How can a small helical protein grip a surface where greasy side chains lie among charged ones? Covering the former sheds ordered water, but covering the latter is costly unless they find new partners. That is the problem posed by the mRNA interferase YoeB from the Parcubacteria group. All structures and binding effects here are predicted by computation, not measured at the bench.

Target sequence: MTVYYHPHFQRSWRRLDRQIRERVEEKVALFRRDPFHIRLDTHRLHGKLKRFWSFSVDGRYRILFEFLDKTKTEAVFLDVGDHRIYR

Starting 79-residue minibinder: SEARKYALDLLDDFIDAAEDDPKAYSQLKEAYDKLKKYKGDGEEEDKDIDKAHDLIKDLFNNNPGLREKFREKFSKPFD

Predicted complex (target, then binder):
């Protein structure tokens, strides 16, 4: 699994507390091994964001991303933030 | 309009990666300019957002040179 980190994601990531950034790194490593691992709760969004997916960093934060290919082997991470913004 | 924002961001990055590919540059720029003109949410905006993502995926999958420039730009994101 290949992951690309969009500059918007990088800016949001840098605003996170160090503890949360460490959790992001851990969950990204898991995502790269198995993007649909049950602990990630990976799913497609609804409504205006229906082209996008998200997965859980912890109970508060999620990562917004999109798959770049049909076989789901390449993804671009677009944002990271409070899960309430991705409902 | 968050969906429009993310689409414009991706288009902008692919436009940068396409600097040496006039055909891809032109296609991406057209999609970008079209989305940039929208002021509110609507069915027409949603259709053009979908087309932009389709263009991006098509170029990524079928344009090795652009794909490599994109990978080079985003392959080392953490400090």
């Amino acid at each position: 699994m290949t992951v690309y980190y969009h500059p918007h994601f990088q800016r949001s990531w840098r605003r996170l507390d160090r503890q949360i950034r460490e959790r992001v790194e851990e969950k990204v490593a898991l995502f790269r091994r198995d993007p649909f691992h049950i602990r990630l709760d990976t799913h497609r969004l609804h409504g205006k964001l229906k082209r996008f997916w998200s997965f859980s960093v912890d109970g508060r934060y999620r990562i917004l991303f999109e798959f770049l290919d049909k076989t789901k082997t390449e993804a671009v991470f677009l944002d990271v933030g409070d899960h309430r913004i991705y409902r | 309009s968050e969906a429009r924002k993310y689409a414009l961001d991706l288009l902008d990055d692919f436009i940068d990666a396409a600097e040496d590919d006039p055909k891809a540059y032109s296609q991406l720029k057209e999609a970008y300019d079209k989305l940039k003109k929208y002021k509110g949410d609507g069915e027409e905006e949603d259709k053009d957002i979908d087309k932009a993502h389709d263009l991006i995926k098509d170029l990524f999958n079928n344009n090795p040179g652009l794909r490599e420039k994109f990978r080079e730009k985003f392959s080392k994101p953490f400090d």

Each candidate is made from the best design so far, the incumbent, and compared with it. Mutations are always in the binder.

## Candidate 1

Problem: What do D50N and F60V do in helix 3?

Solution: Together they are expected to hurt, and both are dropped. Originally, D50 forms a salt bridge with target R51, and F60 rests against target L68 and E74. The mutant cannot be placed reliably, so lost charge and bulk are only possible causes.

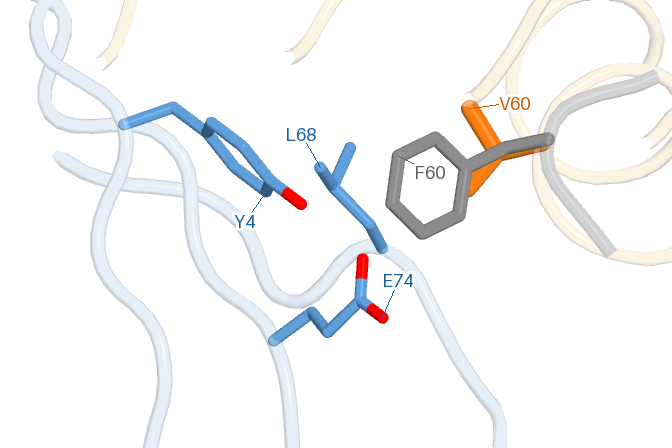
F60V near target Y4, L68 and E74, with the old side chain gray, the new one orange and target residues blue. Only one of the repeated predictions is pictured each time, with dashes for its possible hydrogen bonds; only those that persist from model to model count as bonds in the text.

## Candidate 2

Problem: How do Y6H and D9G fare in helix 1?

Solution: They are predicted to be harmless, but the start remains the incumbent. Histidine keeps tyrosine's contacts with target F52 and L64, losing L49, L78 and D79. Glycine retains only the backbone hydrogen bond to target H6. The contacts do not explain why these losses are tolerated.

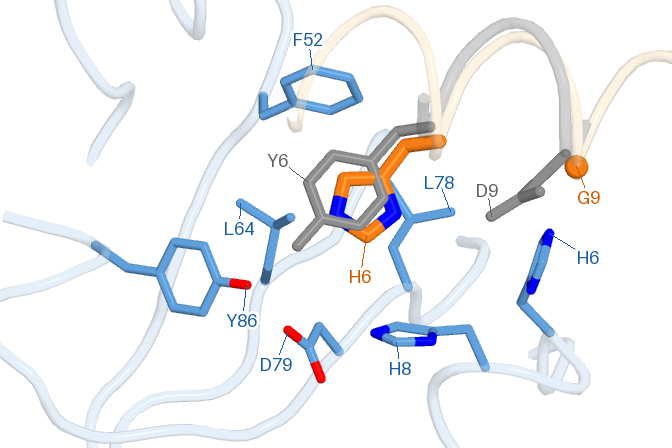
Y6H and D9G with target H6, F52, L64, L78 and D79.

## Candidate 3

Problem: What follows from enlarging two side chains with D46Y and F60W?

Solution: Little change is expected, and neither is kept. Tryptophan adds contacts with target Y4 and D69 and a hydrogen bond to E74. Position 46 loses its salt bridge to target K48, and binder N61 its hydrogen bond to target L68, so gains and losses may cancel.

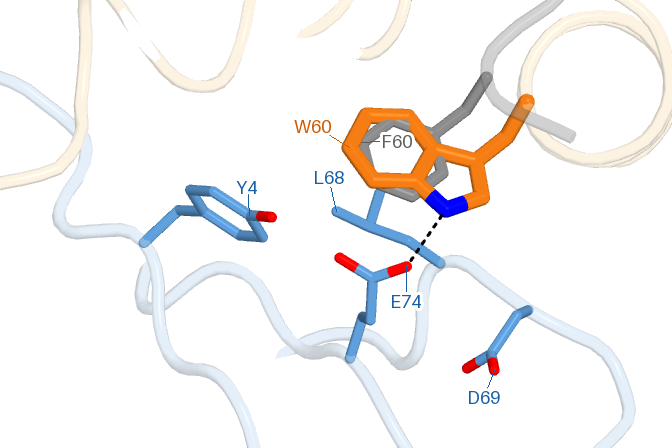
F60W among target Y4, L68, D69 and E74.

## Candidate 4

Problem: What happens when E2K and D9L replace two acids?

Solution: This is a better predicted binder and becomes the incumbent. E2 only grazes target L49, whereas K2 reaches target R87 and hydrogen-bonds to the backbone of I85. L9 preserves the backbone bond to target H6 and lies against both H6 and H8, whose rings may suit a nonpolar neighbor. Either mutation could be responsible.

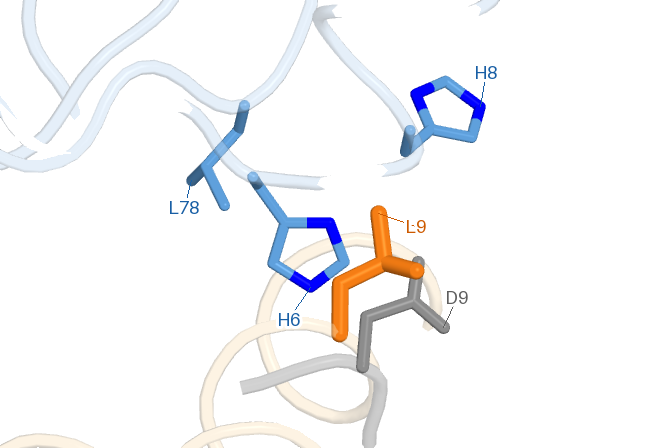
D9L beside target H6, H8 and L78.

## Candidate 5

Problem: Where do L9P and F74L lead?

Solution: The pair is predicted to be harmful and is discarded. Proline, which tends to distort helices, loses target H8 and the backbone bond to H6, while neighboring binder L10 leaves target V76 and L78. In helix 4, position 74 trades target Y4 for P7. A disturbed helix 1 is a plausible cause.

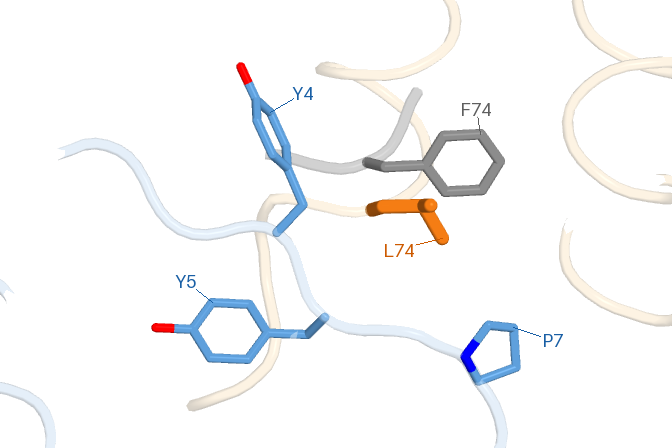
F74L alongside target Y4, Y5 and P7.

## Candidate 6

Problem: How does the design respond to K2L and N61P?

Solution: Predicted binding is about the same, so the incumbent stays. L2 contacts target L49 and I85, giving up lysine's hydrogen bond. P61 loses asparagine's bond to the backbone of target L68. New contacts elsewhere, including a salt bridge from binder D79 to target R14, may compensate.

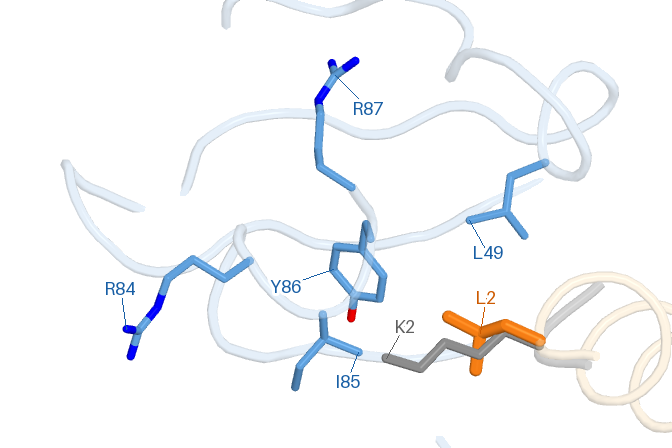
K2L near target L49, I85 and R87.

## Candidate 7

Problem: What does F70L do alone in helix 4?

Solution: It is expected to hurt, and F70 stays. The ring lies against target Y4 and L68, but leucine scarcely reaches Y4, and binder R71 loses its hydrogen bond to that tyrosine. Leucine's shape seems to fit this spot poorly.

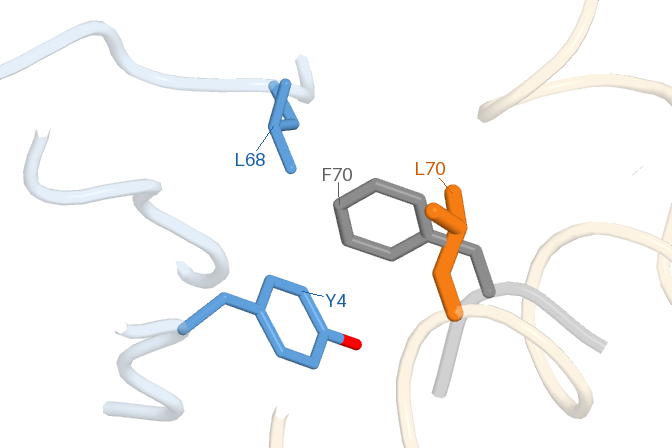
F70L facing target Y4 and L68.

## Candidate 8

Problem: What is the effect of Y6G?

Solution: The result is a poorer predicted binder, so Y6 is retained. Tyrosine covers target F52, L64 and L78 and hydrogen-bonds to target D79. Glycine, lacking a side chain, merely brushes F52 and L78, probably leaving this hydrophobic patch uncovered. Its flexibility may also loosen helix 1.

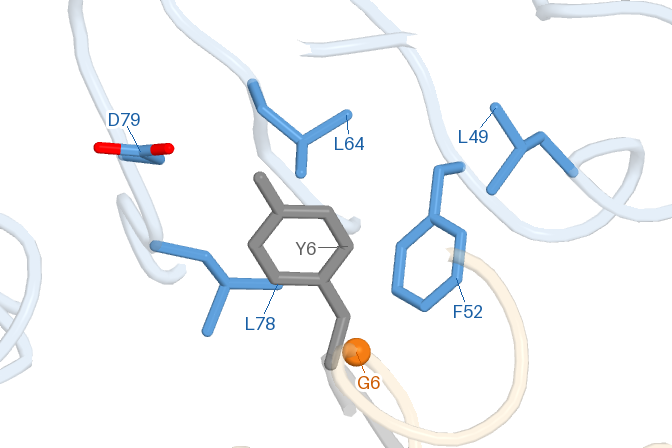
Y6G with target L49, F52, L64, L78 and D79.

## Candidate 9

Problem: What comes of D50E with F74Y?

Solution: They are predicted to be neutral and are not adopted. D50 pairs with target K50 and R51, glutamate with R51 alone. Y74 keeps the contact with target Y4, adding P7 and a bond between its own backbone and that of Y5. Preserving an acid and a ring may explain the tolerance.

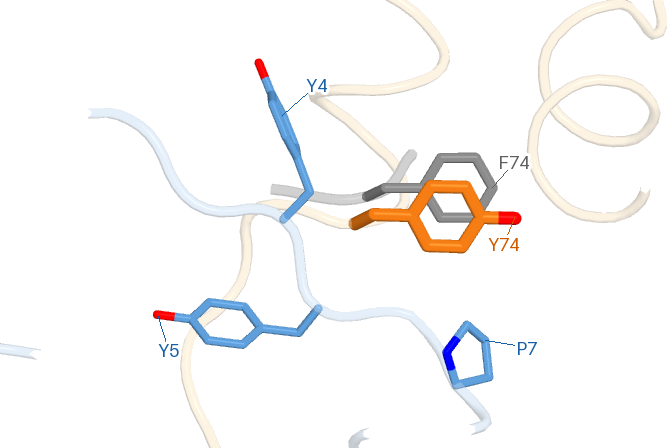
F74Y beside target Y4, Y5 and P7.

## Candidate 10

Problem: How do D13M and K57H compare with the incumbent?

Solution: They are expected to help, and both carry forward. Methionine gives up aspartate's hydrogen bond to target H6 but still touches it and reaches nonpolar V76. K57 pairs with target E66 while sitting near positive R51. Histidine, usually uncharged, instead hydrogen-bonds to E66 and the backbone of target F67. Added packing and reduced repulsion may both contribute.

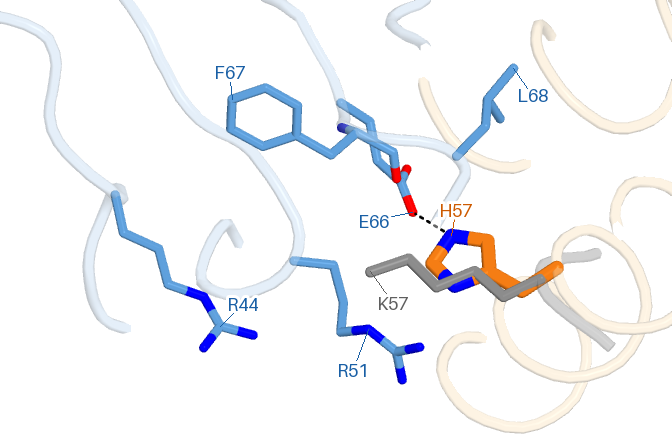
K57H among target R51, E66, F67 and L68.

## Candidate 11

Problem: What should we expect from Y6E and H53Q?

Solution: This candidate is expected to be a weaker binder and is set aside. Q53 reproduces histidine's contacts with target R51, F52 and E66. E6 loses target L78 and puts a negative charge near target D79, formerly a hydrogen-bond partner. That makes Y6E the likelier cause, though it is not tested alone.

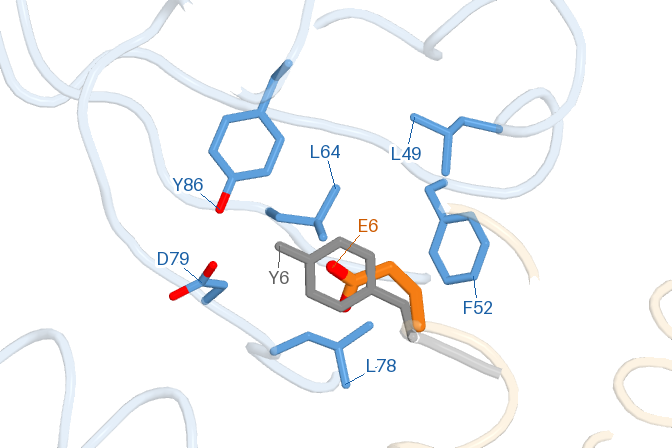
Y6E near target F52, L64, L78 and D79.

## Candidate 12

Problem: What if A3E and L9Q make helix 1 more polar?

Solution: They are predicted to be harmful, and neither is kept. Position 3 still touches target K48, and position 9 still meets target H6 and H8. However, binder D46 loses its salt bridge to K48, and glutamine may cost more than leucine to bury against the histidines.

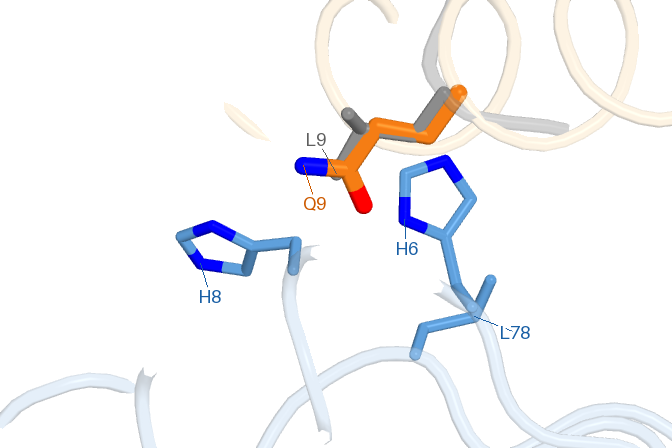
L9Q alongside target H6, H8 and L78.

## Candidate 13

Problem: What does F70I do alone in helix 4?

Solution: The mutant is expected to be a stronger binder and takes over as incumbent. Isoleucine keeps target Y4 but loses L68, and binder R71 loses its salt bridge to target E74. Meanwhile, binder K76 and F78 gain backbone hydrogen bonds to target Q10. Isoleucine branches nearer the backbone than leucine and may seat the tail differently, although F70L was tried on an earlier incumbent.

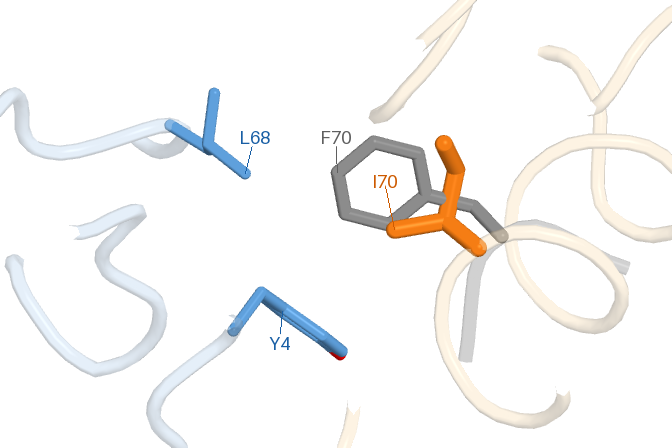
F70I facing target Y4 and L68.

## Candidate 14

Problem: How do H57L and F74M fare?

Solution: They give a poorer predicted binder, and the incumbent holds. L57 touches target L68 but cannot make histidine's hydrogen bonds to E66 and F67. M74 retains phenylalanine's contacts with target Y5 and P7 and adds Y4, while binder K76 loses its bond to target Q10. The missing hydrogen bonds probably outweigh the gains.

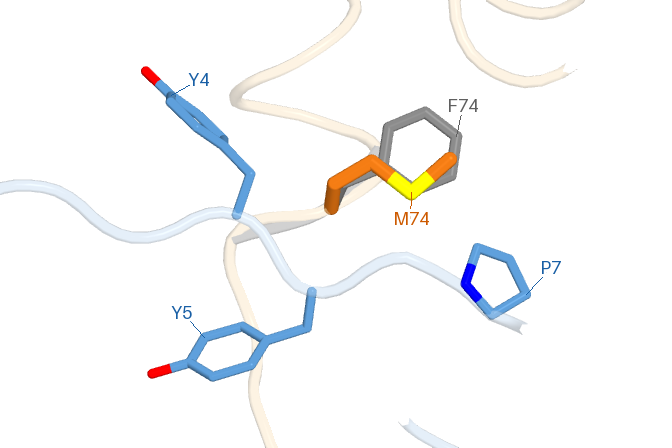
F74M with target Y4, Y5 and P7.

## Candidate 15

Problem: What does F78H do in the tail?

Solution: It is predicted to be harmless, though F78 stays. Histidine keeps the backbone bond to target Q10 but loses the packing against target F9, W13, V24, E25 and V28. Why that costs so little is unclear from the contacts.

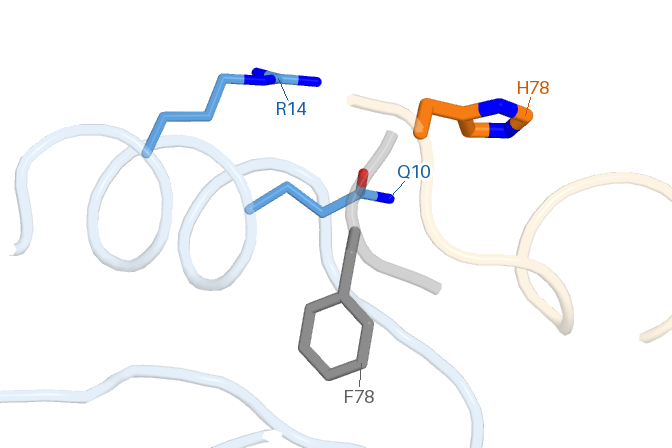
F78H near target Q10 and R14, with the old binder laid onto the new pose.

## Candidate 16

Problem: What happens when F60Y adds a hydroxyl?

Solution: No real change is expected, and F60 remains. Both rings lie against target Y4, L68 and E74, and tyrosine adds hydrogen bonds to Y4 and E74. These may simply replace bonds to water, and binder D50 also loses its salt bridge to target K50.

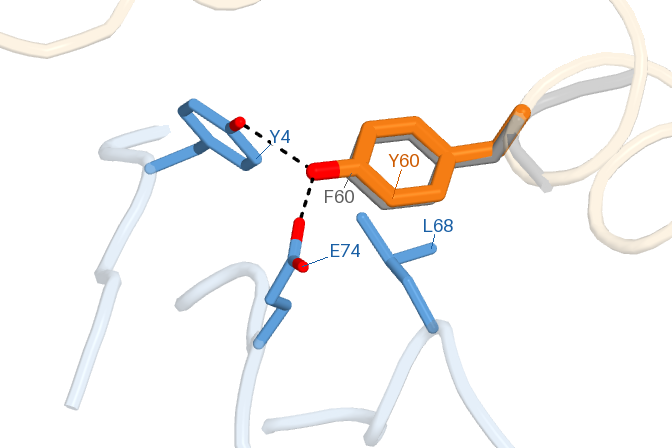
F60Y among target Y4, L68 and E74.

## The design and its target

Candidate 13 is the best overall. Carrying E2K, D9L, D13M, K57H and F70I, it is a far better predicted binder than the start, with a confidently modelled interface.

Its sequence: SKARKYALLLLDMFIDAAEDDPKAYSQLKEAYDKLKKYKGDGEEEDKDIDKAHDLIHDLFNNNPGLREKIREKFSKPFD

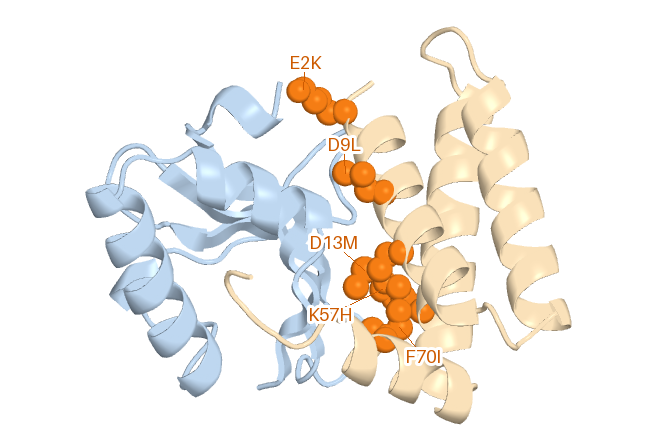
The whole final complex, with the target pale blue, the binder pale orange and side chains that differ from the start as orange spheres.

In helix 1, the predictions favor a ring at binder position 6 over target F52 and L64, with nonpolar L9, L10 and M13 covering target H6, H8, V76 and L78. Lysine at position 2 appears replaceable. In helix 3, they favor acids facing target K48, K50 and R51, uncharged hydrogen-bonding side chains at 53 and 57 for target E66, and an aromatic at 60. Further along, they prefer isoleucine at 70 against target Y4, accept phenylalanine or tyrosine at 74, and favor a tail whose backbone reaches target Q10.

The predictions argue directly against glycine at 6 and leucine at 70. Less certainly, because the mutations come in pairs, they discourage an acid at 6, proline or glutamine at 9, leucine at 57 and valine at 60.